The binder covers a mostly helical surface on the MI domain of eukaryotic translation initiation factor 4 gamma from Dictyostelium discoideum. One side of this surface is rich in acidic residues and the other in lysines, with leucines on both. The binder is an antibody Fv, and its VH faces the acidic side while its VL faces the lysines.

Target sequence: AVSTSITDSINEFLELKDEEEFMECVKSYVPSTDLYPHVISQLISTACSKQKDEPLIKKLIFASVFDKKLFTTAQFKSGYELFISSLPDLFEDRPSAFKSVASVFYSFVLNQEGLITITQFANA

Starting binder: VH: QITLKESGPTLVKPTQTLTLTCTFSGFSLDNINVRVSWIRQPPGKALEWLASIFARGRKVYNPSLKSRLTVTKDTSKNQVVLTMTNMDPVDTATYYCARGKNGSLDYWGQGTLVTVSS VL: DIQMTQSPSSLSTSVGDRVTITCRASQDVYYNLAWYQQKPGKAPKLLIYDADDLQSGVASRFSGSGSGTDFTFTISSLQPEDVATYFCQQDLSAPLTFGQGTKLEIK

Computed backbone of the complex, before any changes:
Amino acid sequence: AVSTSITDSINEFLELKDEEEFMECVKSYVPSTDLYPHVISQLISTACSKQKDEPLIKKLIFASVFDKKLFTTAQFKSGYELFISSLPDLFEDRPSAFKSVASVFYSFVLNQEGLITITQFANA
Amino acid sequence: QITLKESGPTLVKPTQTLTLTCTFSGFSLDNINVRVSWIRQPPGKALEWLASIFARGRKVYNPSLKSRLTVTKDTSKNQVVLTMTNMDPVDTATYYCARGKNGSLDYWGQGTLVTVSS
Amino acid sequence: DIQMTQSPSSLSTSVGDRVTITCRASQDVYYNLAWYQQKPGKAPKLLIYDADDLQSGVASRFSGSGSGTDFTFTISSLQPEDVATYFCQQDLSAPLTFGQGTKLEIK
Repeated sequence: AVSTSITDSINEFLELKDEEEFMECVKSYVPSTDLYPHVISQLISTACSKQKDEPLIKKLIFASVFDKKLFTTAQFKSGYELFISSLPDLFEDRPSAFKSVASVFYSFVLNQEGLITITQFANA
Repeated sequence: QITLKESGPTLVKPTQTLTLTCTFSGFSLDNINVRVSWIRQPPGKALEWLASIFARGRKVYNPSLKSRLTVTKDTSKNQVVLTMTNMDPVDTATYYCARGKNGSLDYWGQGTLVTVSS
Repeated sequence: DIQMTQSPSSLSTSVGDRVTITCRASQDVYYNLAWYQQKPGKAPKLLIYDADDLQSGVASRFSGSGSGTDFTFTISSLQPEDVATYFCQQDLSAPLTFGQGTKLEIK
């Protein structure tokens, strides 16, 4: 299904490490841009659970929103909100998850595009 | 059990085209987290990556050799084929195929020594 | 291209000694660094992936550390079967590149 296609595209990116190829996979396998917030939510979730992949995923999100404009900033905000709504289900990775989520939003604050979310720190 | 095996000629004359086949079992190239890579090692020298092919068909080549290399796959036979044109004695090396997963080459074939000599 | 500079080029030491090999990348590779062992006449064997993750079936005396550009490979207590050449390899971007290797011998 679409959830499987999103997960497969992210796992292929982590292996290939090619940002443009990832964006083409999203365009090809995600049937509607209405689902782009779900891609973003899965990217954030993966960065939180796979700490060593966080720098690559953070760079990909930044490139996808600001350089290549695959995702709009509104879609990013919606994807973040979807991820936050799922935080109670991420109990196994809580310490690294909170650091990774903070790192992603810190990067957006440094680029003057995002909001530091107090919710992710309050749940720590 | 995951295995890879290289096959092809062991002696090639200068200017000829080398064709090597990697036959693998125990994994599917259709798994999108998997790639097959070709690597060579001249006697006593460092490993040199040649090319990779991914499940969705993306191919990546070493830029210094790109004009001479072609990699293809046949998923029905679990085979990946490397073609290298215009062989020269400096291309004498052991040629390996290897599986890439989780960012590294976790399974390698035994290698095949290819000698380029008149 | 990302160059991988490995040091030392060779090392001779005693069974039971701690062995340390370093690898430097010419650019930030984050954690995308692997270590391989190669014995004469054999294919390389993956020991460490993602800078410090031990491959399944590999002895715990092998370890890796580092991120970014500076990486270290350690054998905590050298065994006779560890005589081999060791290579680092970056997997961030093509061309995938290897260090020149460190030949490890027992004196």

Every structure here is modelled, and every verdict on binding comes from a computed assessment of the interface, with nothing measured. Residues are numbered sequentially along each chain, not by an antibody scheme. Binder residues carry VH or VL, and unprefixed residues belong to the target. Each step makes its swaps in the parent, the best design up to that point.

## Step 1

In CDR-H3, VH K101 only grazes target E15, while VH N102 forms a backbone hydrogen bond with it. What verdict describes the binding consequence of VH K101->G/VH N102->V?

Prediction: None. The parent stays. The valine rests against E15 without that hydrogen bond, and the glycine skims E15 and L16. VH N33 gains a hydrogen bond to E15, which may offset the loss.

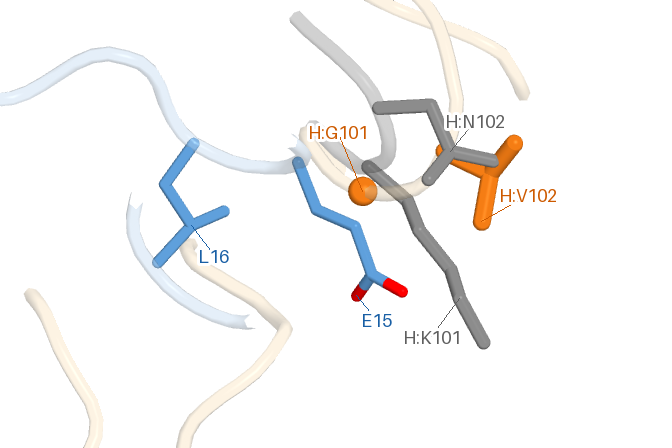
VH K101->G/VH N102->V beside target E15 and L16, with old side chains gray, new ones orange and target residues blue. Throughout, dashed lines are the polar contacts of just the one model drawn; only those that persist from model to model count as bonds in the text.

## Step 2

VH N33 brushes target N11, E12 and E15, and VL N32 lies against K17 and hydrogen-bonds to it. Does VH N33->M/VL N32->W weaken or strengthen binding?

Prediction: Weakens, greatly. The parent stays. The variant cannot be placed reliably on the target. Tryptophan may be too bulky for the space beside K17, but the effects of the two swaps cannot be separated.

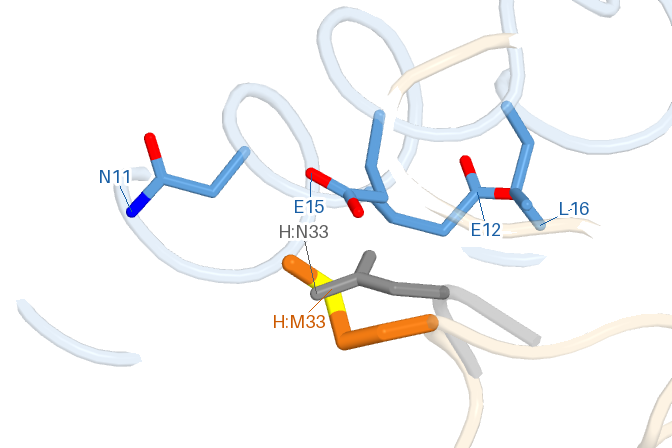
VH N33->M with target N11, E12, E15 and L16.

## Step 3

VH G100, in CDR-H3, has no consistent contact with the target. If we introduce VH G100->S, should we expect the binder to improve?

Prediction: No, expect a decline. The swap is dropped. Serine adds a hydrogen bond to E15, but among other shifts VL N32 loses its hydrogen bond to K17, and VH R58 trades a salt bridge with D18 for one with E12. The loop may need glycine's flexibility more than an extra bond.

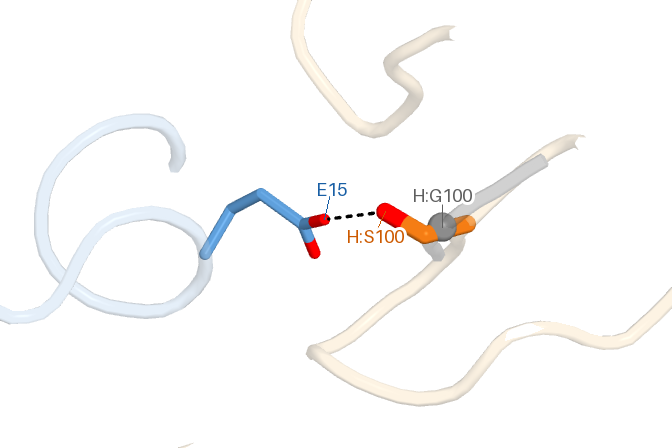
VH G100->S beside target E15.

## Step 4

VH N33, in CDR-H1, is just within reach of target N11, E12 and E15. What is the binding consequence of VH N33->Y?

Prediction: None. The parent is retained. Tyrosine lies against all three residues and hydrogen-bonds to D8, while the backbone hydrogen bond of VH N102 moves from E15 to K17. The contacts do not explain why the added coverage brings no benefit.

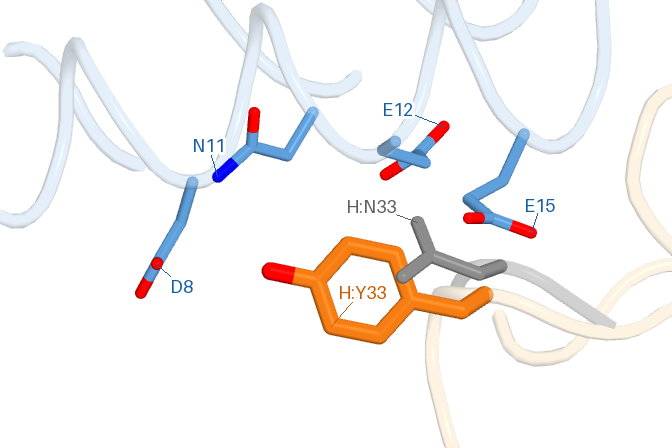
VH N33->Y with target D8, N11, E12 and E15.

## Step 5

VH R56 forms a salt bridge with target E12 and leans on C25 and Y29. VL D53 forms a salt bridge with target K52. Does VH R56->L/VL D53->W weaken or strengthen binding?

Prediction: Weakens, sharply. Neither swap is kept, and no dependable bound arrangement emerges. Replacing a complementary charge with a hydrophobic group on each side of the site is a plausible cause, though each swap's share is unknown.

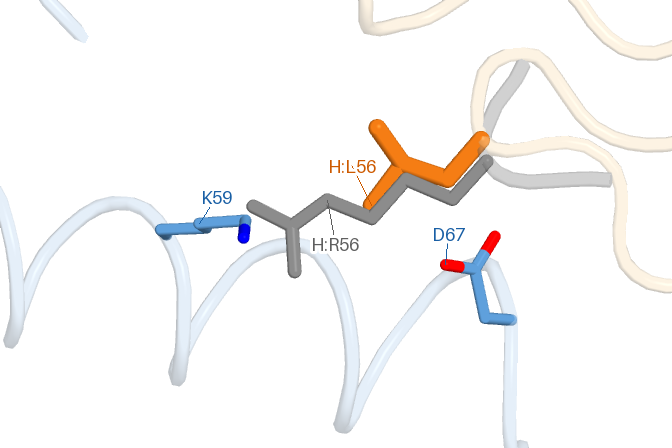
VH R56->L with target K59 and D67, the parent overlaid on the variant's pose.

## Step 6

VH D30 makes no lasting target contact, whereas VL D91, in CDR-L3, holds K17 through a salt bridge and a backbone hydrogen bond. Should we expect VH D30->S/VL D91->S to improve the binder?

Prediction: No, expect a decline. The parent stands. The variant's placement is uncertain, so its contacts cannot be read. Losing the negative charge beside K17 seems the likelier cause, although this pair does not isolate it.

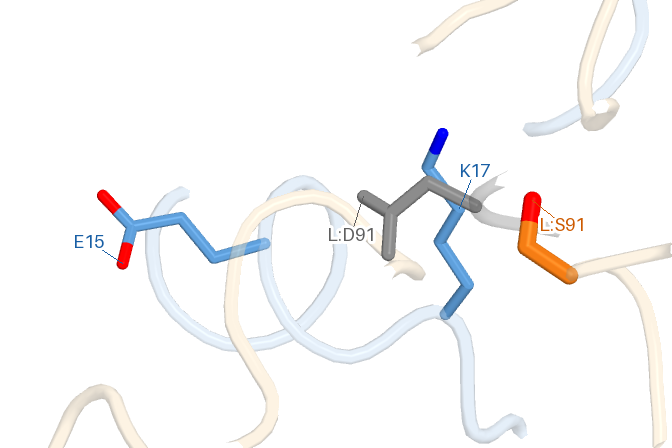
VL D91->S near target E15 and K17.

## Step 7

VH I32 rests on target D8. VH R58, in CDR-H2, lies against L16 and E21 and forms salt bridges with D18 and E21. What verdict sums up the effect of VH I32->V/VH R58->K on binding?

Prediction: Improvement. This variant becomes the parent. Valine still meets D8, and lysine keeps the packing and salt bridge with E21 alone, while VL N32 loses its hydrogen bond to K17. These contacts do not account for the gain, and neither swap can take sole credit.

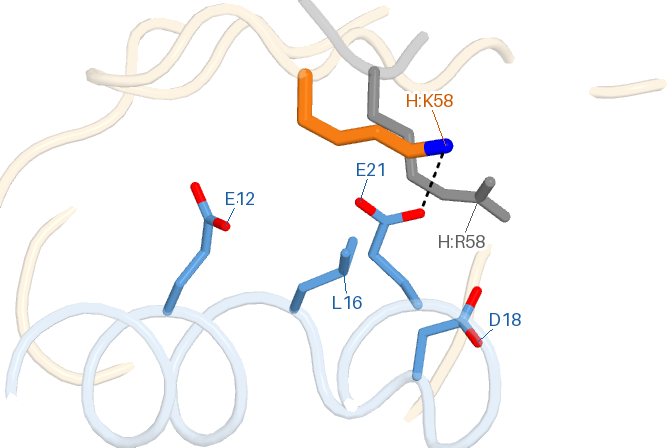
VH R58->K among target E12, L16, D18 and E21.

## Step 8

VH V32 touches target D8, and VH G103, in CDR-H3, makes a backbone hydrogen bond with E15. Does VH V32->I/VH G103->S weaken or strengthen binding?

Prediction: Strengthens. Both swaps pass into the new parent. The restored isoleucine stays on D8, and serine keeps the backbone bond while adding a hydrogen bond to K17. Linking E15 and K17 through one small residue may steady the loop, though the isoleucine could also contribute.

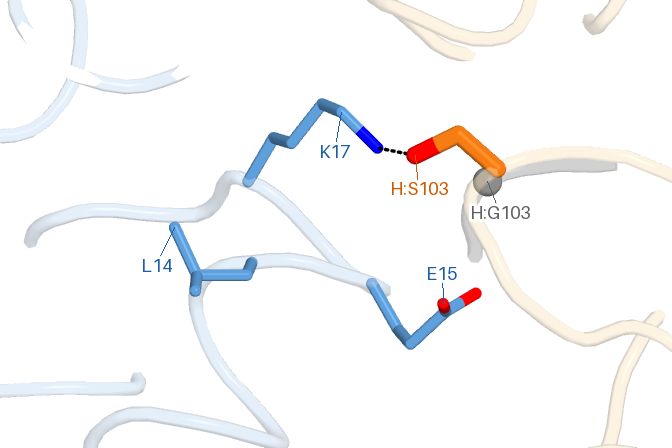
VH G103->S with target L14, E15 and K17.

## Step 9

VL Y31, in CDR-L1, lies against target K52. If we introduce VL Y31->N, should we expect a better binder?

Prediction: No, expect a decline. The tyrosine stays. With asparagine, the binder sits differently and the new side chain only grazes target K50. The aromatic ring probably gives the hydrocarbon stem of K52 a surface that a short amide cannot supply.

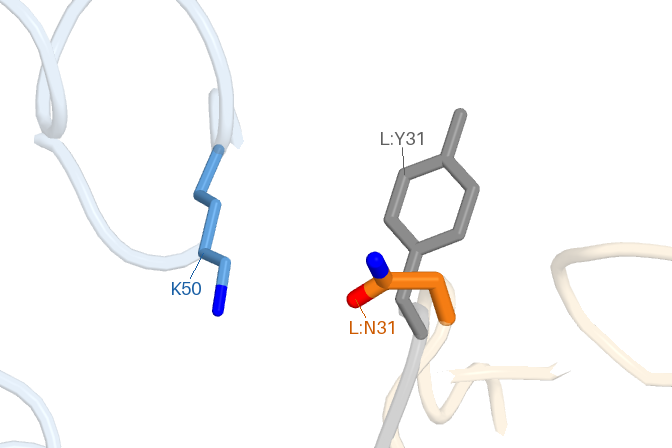
VL Y31->N with target K50, the parent overlaid on the variant's pose.

## Step 10

VH K101 makes only glancing contact with target E15. What does VH K101->R do for binding?

Prediction: Improvement, though slight. The variant becomes the parent. Arginine keeps the positive charge and touches E15 just as lightly, so the contacts offer no clear reason for the small gain.

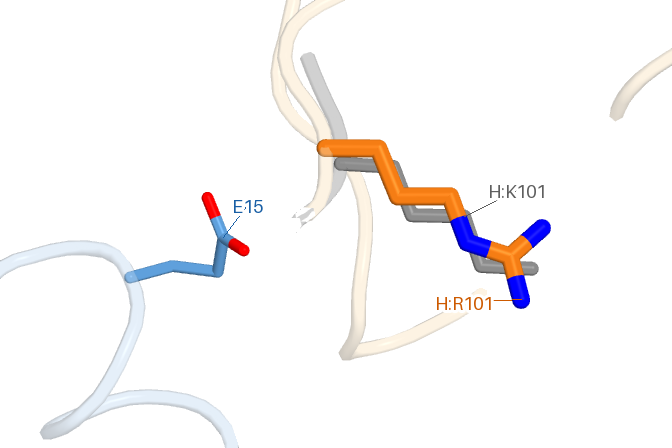
VH K101->R beside target E15.

## Step 11

In the current parent, VH I32 of CDR-H1 sits against target D8 and E12. Does VH I32->W weaken or strengthen binding?

Prediction: Neither; it's steady. Isoleucine is retained. Tryptophan extends the contact to S9 and Y29, but VH R56 gives up D8, S9 and Y29 while gaining a salt bridge with E21. The large ring seems mostly to take over surface that the arginine already covers.

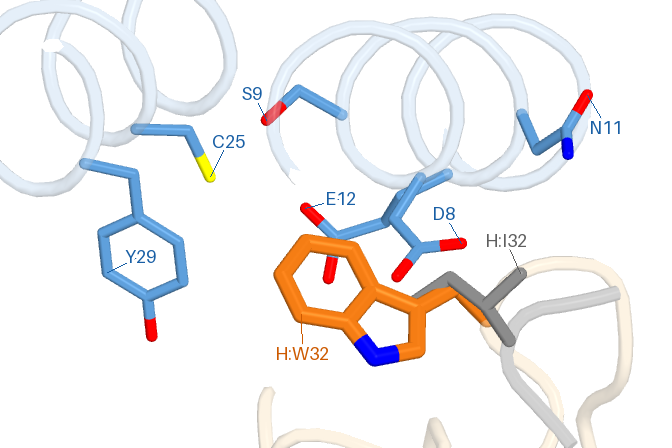
VH I32->W with target D8, S9, N11, E12, C25 and Y29.

## Step 12

VL N32, in CDR-L1, now rests on target K17 without a hydrogen bond. Should we expect VL N32->M to improve the binder?

Prediction: No, expect no meaningful change. The parent stays. Methionine keeps the K17 contact and also reaches target D53 and L56. A flexible nonpolar chain apparently fits here, which suggests that the amide is dispensable in this parent.

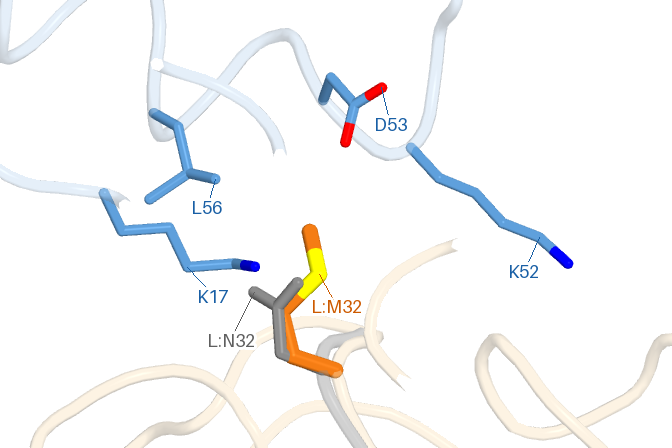
VL N32->M among target K17, K52, D53 and L56.

## Step 13

In CDR-H2, VH F54 covers target E15 and L16. VH R56 touches D8 and Y29, hydrogen-bonds to S9 and forms a salt bridge with E12. What verdict describes the binding consequence of VH F54->K/VH R56->M?

Prediction: Decline, and a large one. Both swaps are dropped, and the model finds no trustworthy pose. The pair puts a charge where a ring covers leucine and removes the charge that pairs with E12. Either mismatch could be responsible.

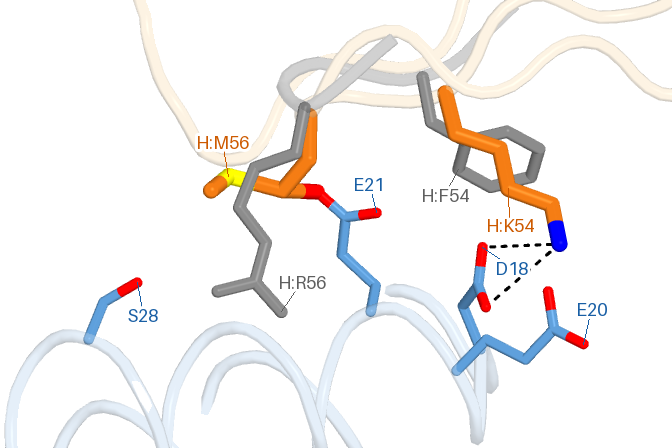
VH F54->K/VH R56->M with target D18, E20, E21 and S28, the parent overlaid on the variant's pose.

## Step 14

VH F54 lies over target E15 and L16, while VL D52, in CDR-L2, forms a salt bridge with target K52. Does VH F54->M/VL D52->I weaken or strengthen binding?

Prediction: Weakens, by a wide margin. The parent stands, and the variant's bound position is unresolved. Methionine is nonpolar but lacks a flat ring, and isoleucine cannot pair with a lysine's charge, so either loss or both may matter.

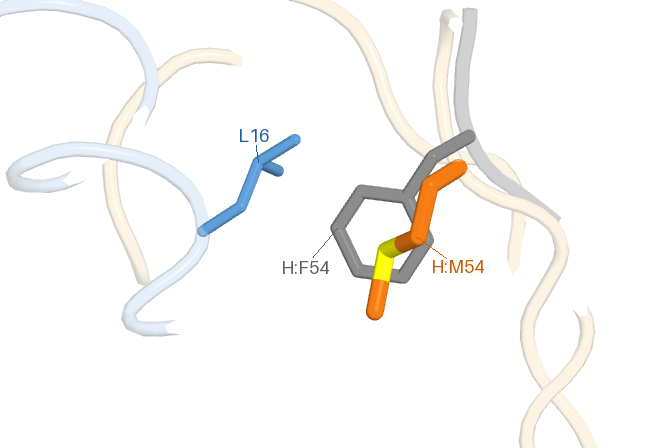
VH F54->M beside target L16.

## Step 15

VH K58 lies along target L16 and E21 and forms a salt bridge with the latter. If we introduce VH K58->Y, should we expect the binder to improve?

Prediction: No, expect a steep decline. Lysine is kept. Tyrosine touches E12, E21 and C25 and hydrogen-bonds to E21, but the salt bridge is gone, as is the one between VL D91 and K17. This acidic patch appears to prefer a positive charge to a broader neutral contact.

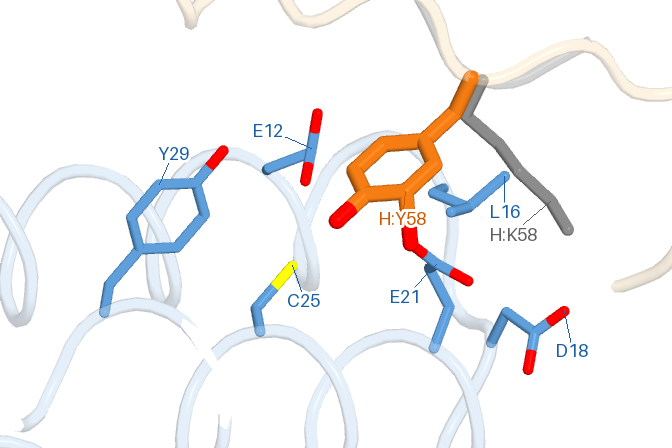
VH K58->Y with target E12, L16, D18, E21, C25 and Y29.

## Step 16

VL D91 has a salt bridge and a backbone hydrogen bond with target K17, but also sits near the like charge of E15. What is the binding consequence of VL D91->L?

Prediction: Decline. The aspartate stays. Leucine hardly reaches K17, and VH S103 loses its backbone hydrogen bond to E15. Pairing with K17 probably outweighs any repulsion from E15, a reading that also fits the serine variant in step 6.

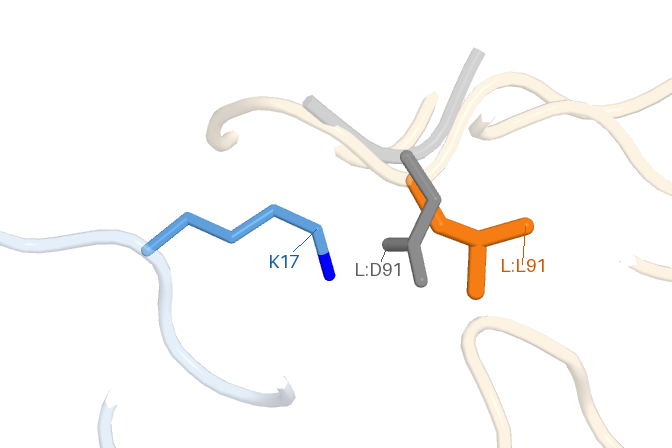
VL D91->L beside target K17.

## Step 17

VH I32 contacts target D8 and E12, and VH G57, in CDR-H2, has no regular partner on the target. Does VH I32->V/VH G57->D weaken or strengthen binding?

Prediction: Neither; it holds about level. The parent is unchanged. Valine keeps both contacts and the aspartate finds no steady partner, which may be why the pair is tolerated. VH R56 lets go of D8 and S9, and VL N32 of K17, at no evident net cost.

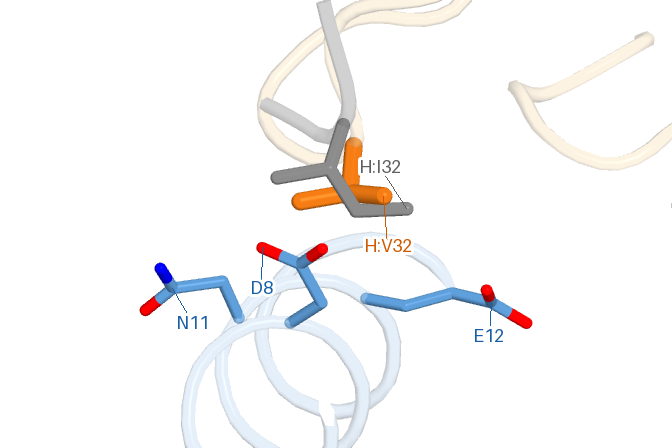
VH I32->V with target D8, N11 and E12.

## What the predictions favor

The best design overall is the parent from step 10: VH: QITLKESGPTLVKPTQTLTLTCTFSGFSLDNINVRVSWIRQPPGKALEWLASIFARGKKVYNPSLKSRLTVTKDTSKNQVVLTMTNMDPVDTATYYCARGRNSSLDYWGQGTLVTVSS VL: DIQMTQSPSSLSTSVGDRVTITCRASQDVYYNLAWYQQKPGKAPKLLIYDADDLQSGVASRFSGSGSGTDFTFTISSLQPEDVATYFCQQDLSAPLTFGQGTKLEIK

It differs from the start by VH R58->K/VH K101->R/VH G103->S and is predicted to bind far better, with moderate confidence in the modelled interface.

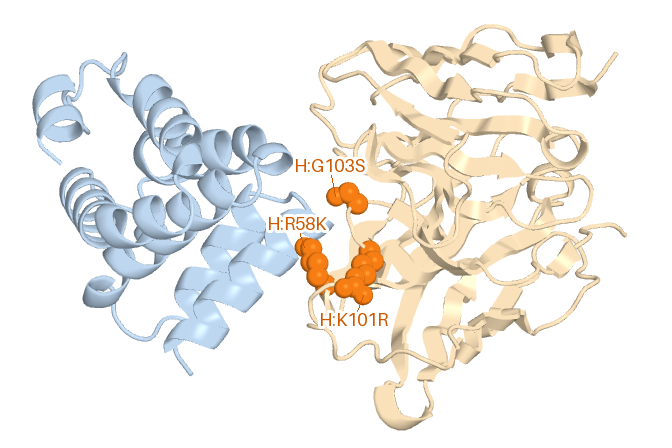
The whole final complex, with the target pale blue, the binder pale orange and the side chains that differ from the start as orange spheres.

On the acidic side, the predictions favor positive side chains: VH R56 against target E12 and VH K58 against E21. VH R35 pairs with E15, though no step tests it. VH F54 supplies an aromatic cover for L16, but like VH R56 it is changed only in paired swaps. In CDR-H3, the favored combination is glycine at VH 100, arginine by a small margin at VH 101, and a small hydrogen-bonding serine at VH 103, between E15 and K17.

On the lysine side, they favor acids and aromatic rings. VL D91 pairs with target K17, and VL D52 and VL D53 pair with target K52, against which VL Y31 also rests. Single swaps support the roles of VL D91 and VL Y31, while the cover that VL Y30 and VL L92 give to target L56 is untested.

The changes to avoid, by these predictions, are neutral replacements for the salt-bridging residues, loss of the interface's aromatic rings, and possibly a very bulky residue at VL 32. Tryptophan at VH 32, tyrosine at VH 33 and methionine at VL 32 each add contact with no expected gain in binding, so matching this target's charges appears to matter more than covering more of its surface.